# Designing a minibinder against 7,8-dihydroneopterin aldolase

A surface that mixes aromatic rings, charges and exposed backbone poses a chemical problem: a binder must cover the nonpolar parts while replacing the water it strips from polar groups. Our example is the 7,8-dihydroneopterin aldolase of an unclassified Candidatus Eisenbacteria organism.

Target sequence: MATVRLEGLSVFGHHGARPYEKEAGQRLEVDLELEPVDNRAEASDRLADAVDYDHLYRTVREVVEGRSYHLLEALAASTAEAILERFRVRRVKVRIAKQNLGWTTGGRAVIEVVRERPA

Starting binder: NEEEDYSPEQYNDVKESALNLVRFQRKKLGGVSEDEFFELLIKRARKLTDYYSDADKRIFISLVAKAFKALQ

The binder's first helix runs along target F12, H14, E23, A24, G25 and R27. Its second meets target P19, Y20 and E23, while several binder segments surround the target loop carrying W103. All structures and binding changes here come from a computer's assessment of predicted interfaces, not from measurement. Each mutant is built on and compared with the reference, the best design so far.

## N20S

N20S is predicted to boost binding greatly. In the first helix, asparagine rests against target H14. Serine instead hydrogen-bonds to H14 and the target A24 backbone, and touches target F12. The shorter side chain probably places its polar group better, outweighing the loss of binder D13's salt bridge to target R27. This mutant becomes the reference.

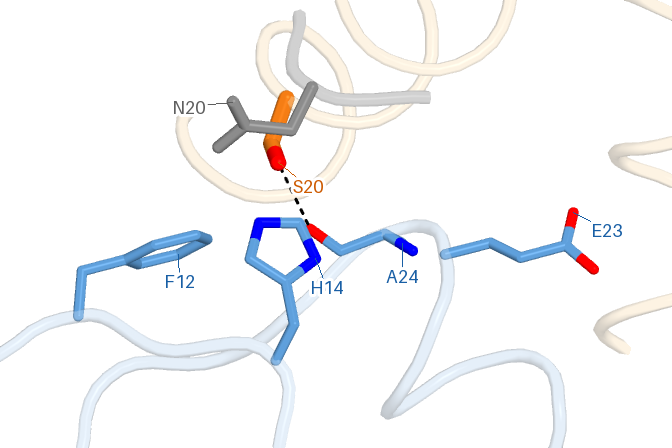
N20S, with the old side chain gray, the new one orange, and target F12, H14, E23 and A24 blue. Only one of the repeated predictions is pictured each time, with dashes for its possible hydrogen bonds; the text counts only contacts that most of the models share.

## E16K + L21E

Predicted binding is sharply reduced by E16K + L21E. In the reference, binder E16 pairs with target R27, and binder L21 lies against target E23 and A24. The mutant has no reliable bound structure, but each substitution could bring like charges together.

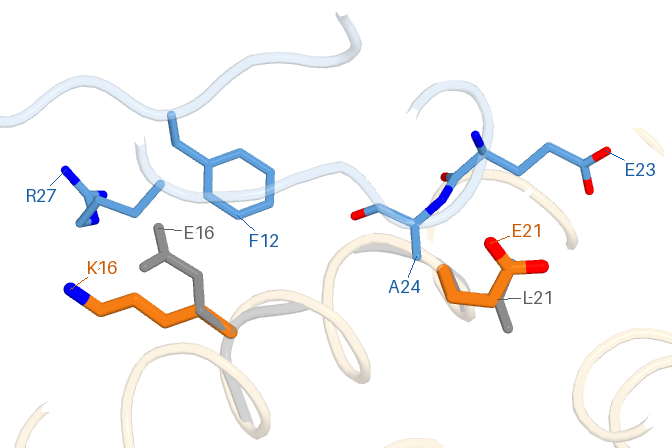
E16K + L21E overlaid on the reference pose, near target F12, E23, A24 and R27.

## E16Y + R44P

E16Y + R44P is predicted to diminish binding severely, leaving the binder's placement uncertain. The substitutions remove the charges that pair with target R27 and E23, respectively, and proline may also distort the second helix. Their effects cannot be separated.

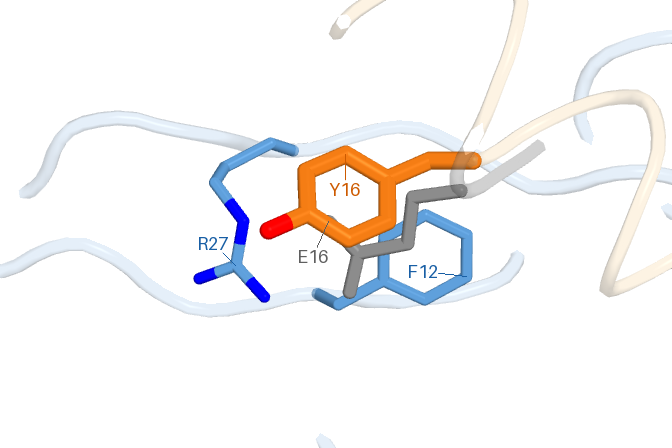
E16Y superimposed on the reference pose beside target F12 and R27.

## D13Q + L21Q

With D13Q + L21Q, predicted binding is much reduced, and no dependable pose emerges. Binder D13 only grazes target R27, whereas binder L21 covers target E23 and A24. Making that leucine polar is a plausible cause, though this pair does not isolate it.

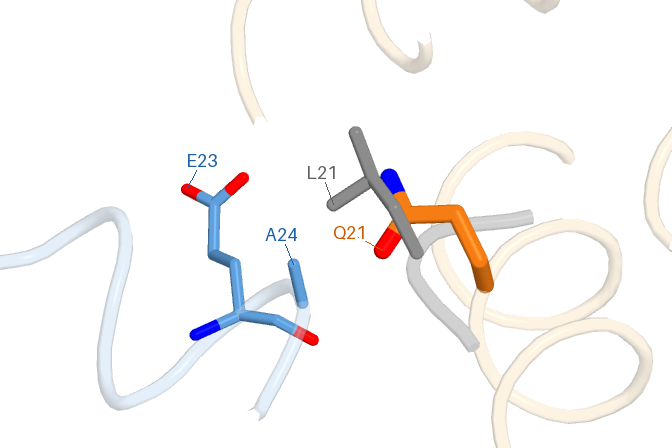
L21Q beside target E23 and A24.

## L21R

L21R alone is predicted to diminish binding greatly. Arginine might seem a good partner for target E23, yet no convincing complex results. The spot beside target A24 probably needs leucine's compact, nonpolar shape more than a complementary charge.

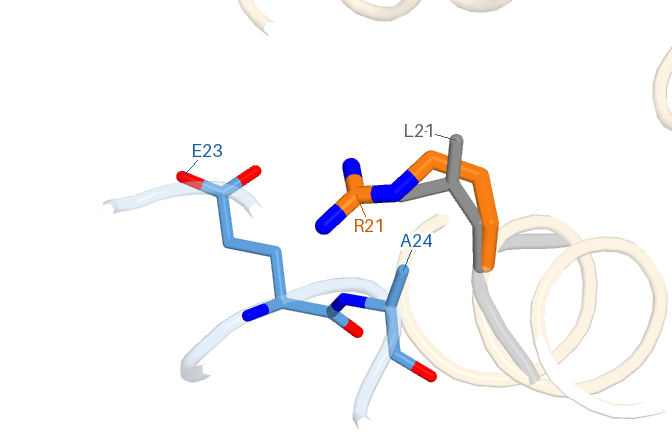
L21R laid onto the reference pose at target E23 and A24.

## L48Y + S53P

Predicted binding is strongly reduced for L48Y + S53P. Binder L48, in the second helix, nestles against target P19, Y20 and E23, while binder S53 hardly reaches target T104. Tyrosine may crowd the interface or proline may strain its loop, but the mutant's pose is too uncertain to tell.

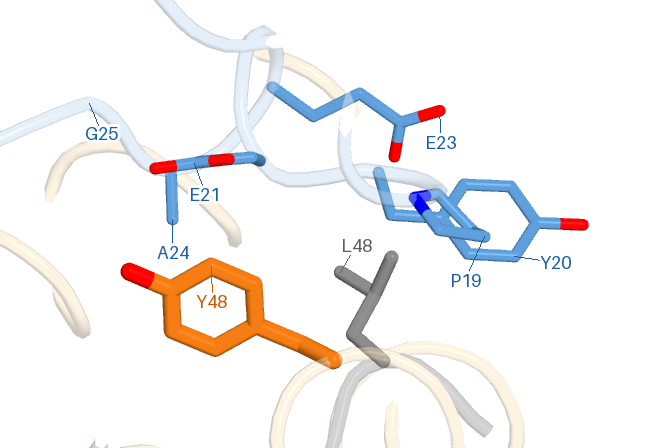
L48Y among target residues including P19, Y20 and E23.

## Y6I + S17Y

Together, Y6I + S17Y are predicted to diminish binding markedly. Binder Y6 leans on target W103 and T104, and binder S17 hydrogen-bonds to target Y20 and the G25 backbone. Without a trustworthy pose, lost aromatic packing and crowding at position 17 both remain possible.

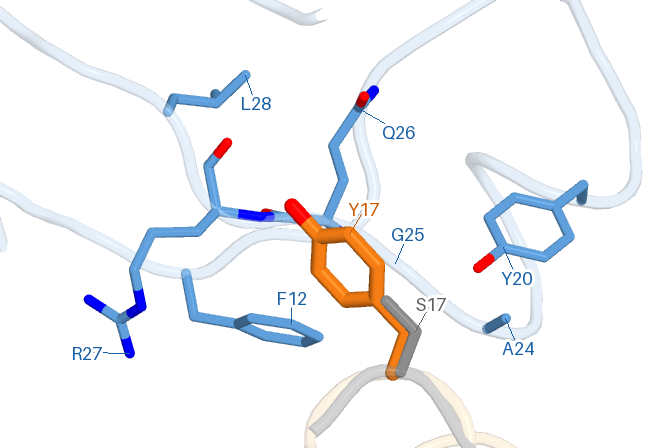
S17Y placed on the reference pose, near target Y20, A24 and G25.

## Q10N + D13E

Predicted binding is reduced with Q10N + D13E. Binder Q10 hydrogen-bonds to the target W103 backbone, but asparagine, one carbon shorter, scarcely reaches that residue. The longer glutamate at position 13 gains packing against target R27, apparently without compensating.

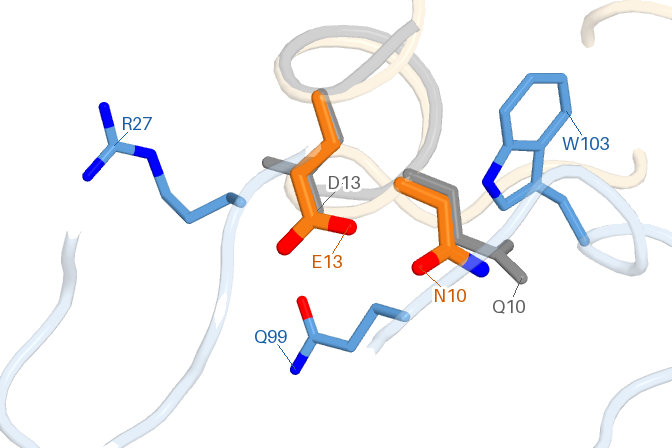
Q10N + D13E with target R27, Q99 and W103.

## S17Y

By itself, S17Y is predicted to diminish binding greatly, so the earlier loss does not require Y6I. Again the pose is unresolved. Serine sits close against target A24 and G25, where a bulky ring probably cannot fit or reproduce its hydrogen bonds.

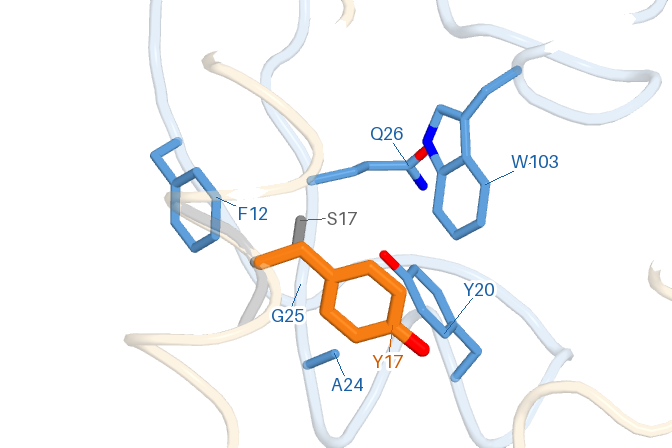
S17Y overlaid on the reference pose, with target Y20, A24, G25 and W103.

## V14L

V14L leaves predicted binding essentially unchanged. Either side chain contacts target W103 from the first helix, so the extra carbon seems to add little. The reference keeps valine.

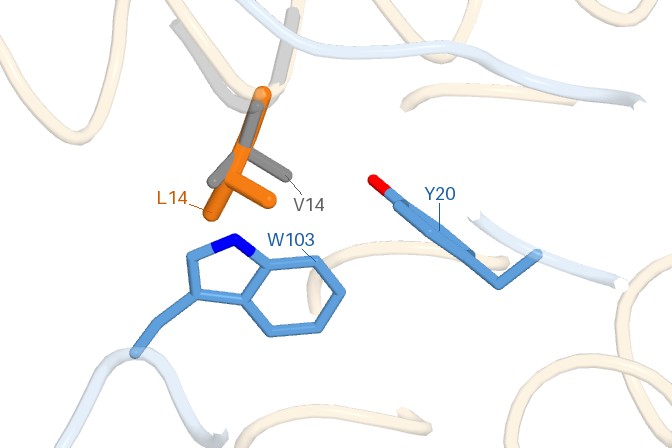
V14L near target Y20 and W103.

## D13R + S20T

For D13R + S20T, predicted binding is heavily reduced, with no reliable docking arrangement. Arginine could repel target R27, while threonine's added methyl could disturb the hydrogen bonds to target H14 and A24. Either or both may be responsible.

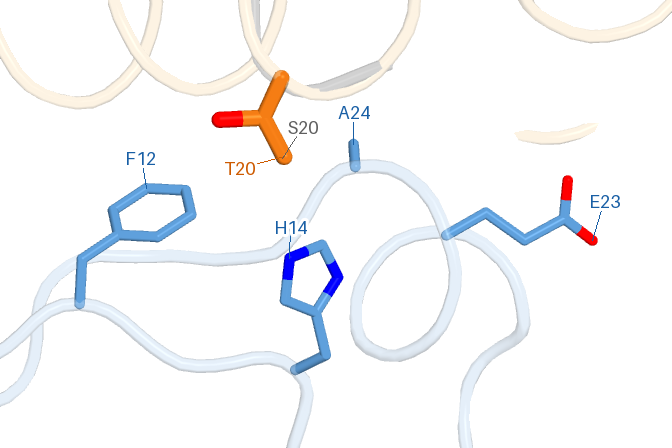
S20T superimposed on the reference pose near target F12, H14 and A24.

## Q25K + F60I

Q25K + F60I is predicted to diminish binding sharply. Lysine loses glutamine's hydrogen bond to target E23, despite its complementary charge. In the third helix, isoleucine keeps phenylalanine's contact with target Y20 and adds target L101. However, the binder shifts, and its Y6 and V14 leave target W103 while its Y52 leaves target G102. That loosened hold on the loop may explain the loss.

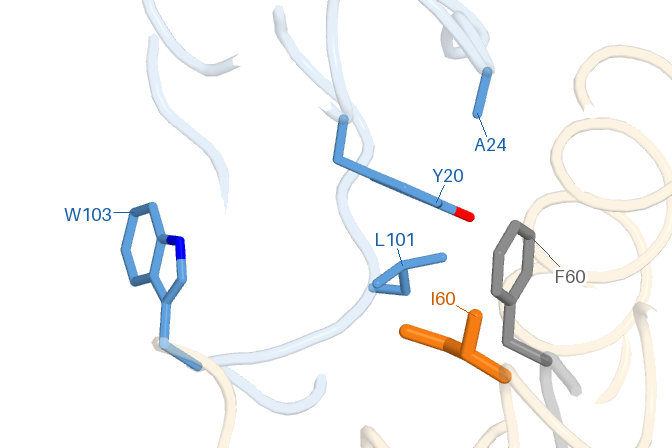
F60I with target Y20, A24, L101 and W103.

## Y6V + Y52F

Predicted binding is improved by Y6V + Y52F, both in binder loops. Valine retains target W103 but gives up T104. Phenylalanine retains target G102 and trades W103 for Y20. Elsewhere, binder Y51 gains target R18 and Y20, and binder I59 reaches W103, although binder D56 loses its hydrogen bond to the W103 backbone. Removing bulk and hydroxyl groups may let the nonpolar surfaces settle together. Both substitutions enter the reference.

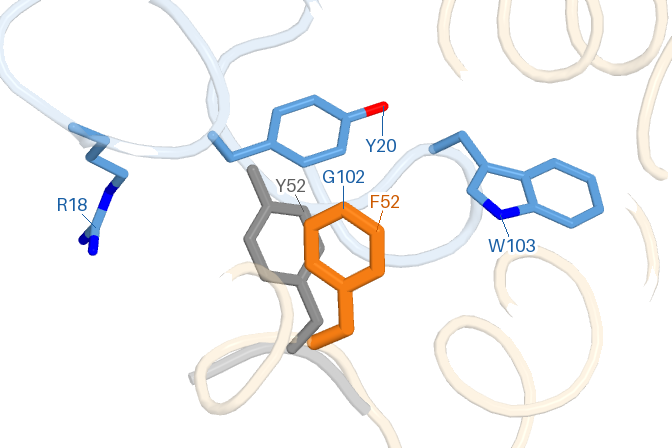
Y52F with target R18, Y20, G102 and W103.

## V14A + A55K

With V14A + A55K, predicted binding is about the same. Alanine still touches target W103, and binder position 55, in the third helix, makes no persistent contact before or after. The reference stays as it is.

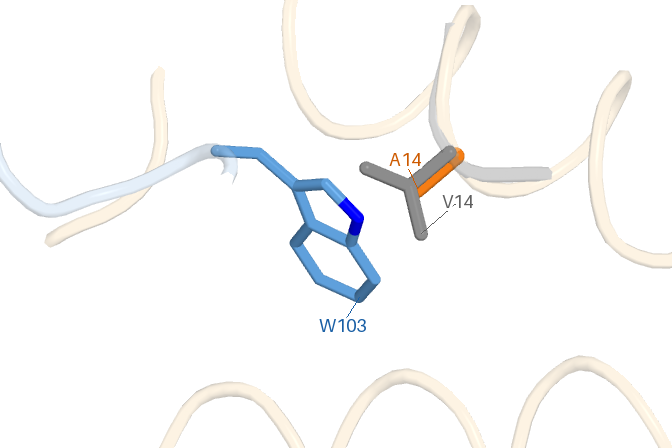
V14A from the paired mutant, beside target W103.

## V14A

V14A alone also leaves predicted binding effectively unchanged. Contact with target W103 persists, and binder F52, D56 and F60 gain contacts with that residue, so added contacts need not signal a better design. Comparison with the previous mutant suggests that A55K is neutral in this setting. Valine stays.

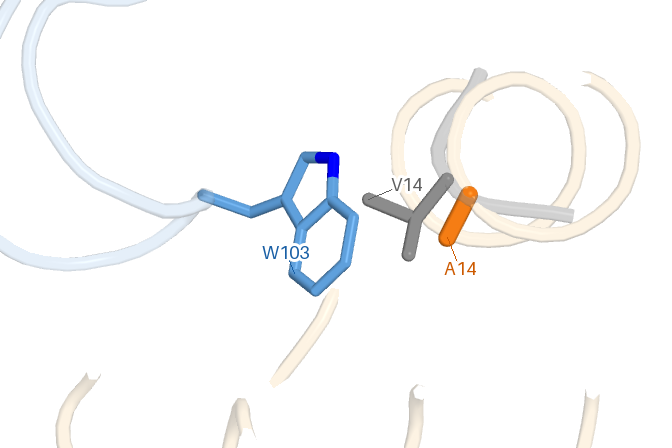
The single substitution V14A beside target W103.

## A55K + D56F

A55K + D56F is predicted to boost binding. Aspartate's hydrogen bonds to target T104 give way to a ring lying against target Y20, G102 and W103, and lysine now touches W103 too. Binder S53 gains hydrogen bonds to the G102 backbone and binder F52 reaches target L101, while binder Y51 loses its contacts.

Nonpolar packing plausibly suits this aromatic patch. The earlier neutrality of A55K points toward D56F, but lysine's new contact means the two may cooperate. Both are carried into the reference.

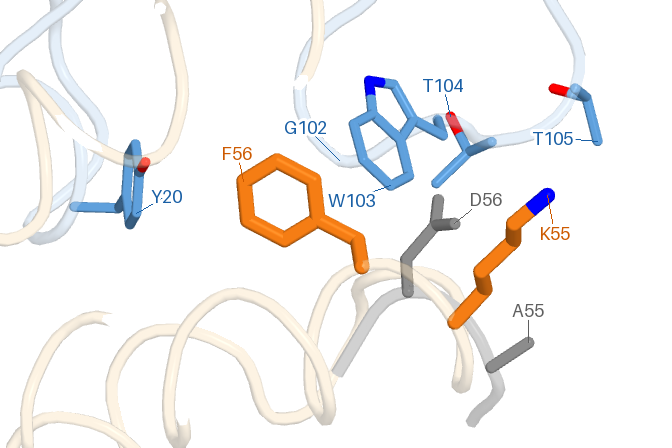
A55K + D56F with target Y20, G102, W103 and T104.

## L21V + T49W

Predicted binding is greatly reduced by L21V + T49W, and the binder cannot be placed reliably. Valine may cover target E23 and A24 less well than leucine, while tryptophan may be too large for threonine's place against target Y20. Neither is retained.

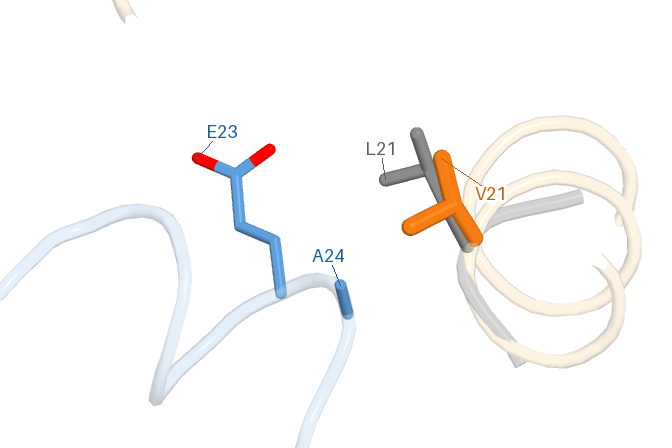
L21V laid onto the reference pose beside target E23 and A24.

## The final design

The best design is the A55K + D56F mutant, which differs from the start by Y6V + N20S + Y52F + A55K + D56F. Its predicted binding is greatly improved over the start, and its interface is modelled with confidence.

Final sequence: NEEEDVSPEQYNDVKESALSLVRFQRKKLGGVSEDEFFELLIKRARKLTDYFSDKFKRIFISLVAKAFKALQ

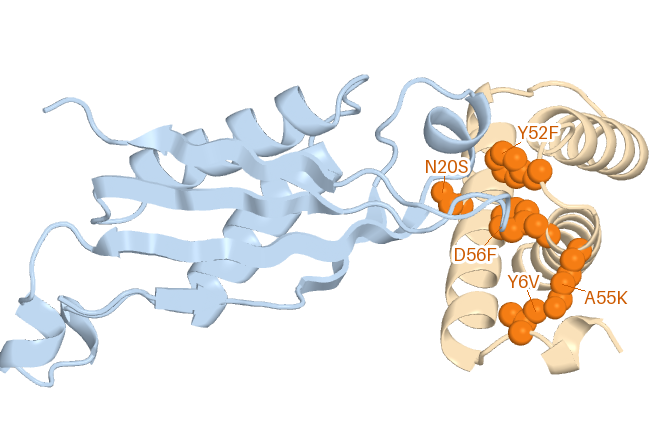
The final complex, with the target pale blue, the binder pale orange and side chains that differ from the start as orange spheres.

## What this target wants from a binder

Near target H14, A24 and G25, the predictions favor small hydrogen-bonding side chains, serines at binder positions 17 and 20, with leucine alongside at 21. Binder E16 pairs with target R27, and binder Q25 and R44 engage target E23, although their individual contributions are not isolated.

Around target Y20 and W103, the predictions favor largely nonpolar cover. Binder F52, F56 and F60 supply rings, supported by V6, L48, I59 and the chain of K55, while binder S53 hydrogen-bonds to the target loop's backbone. Binder position 14 tolerates alanine, valine or leucine.

The clearest things to avoid are a bulky ring at binder position 17 and arginine at 21. Paired substitutions also caution against other replacements of L21, like charges facing target E23 or R27, large aromatics at binder positions 48 and 49, and prolines at the interface.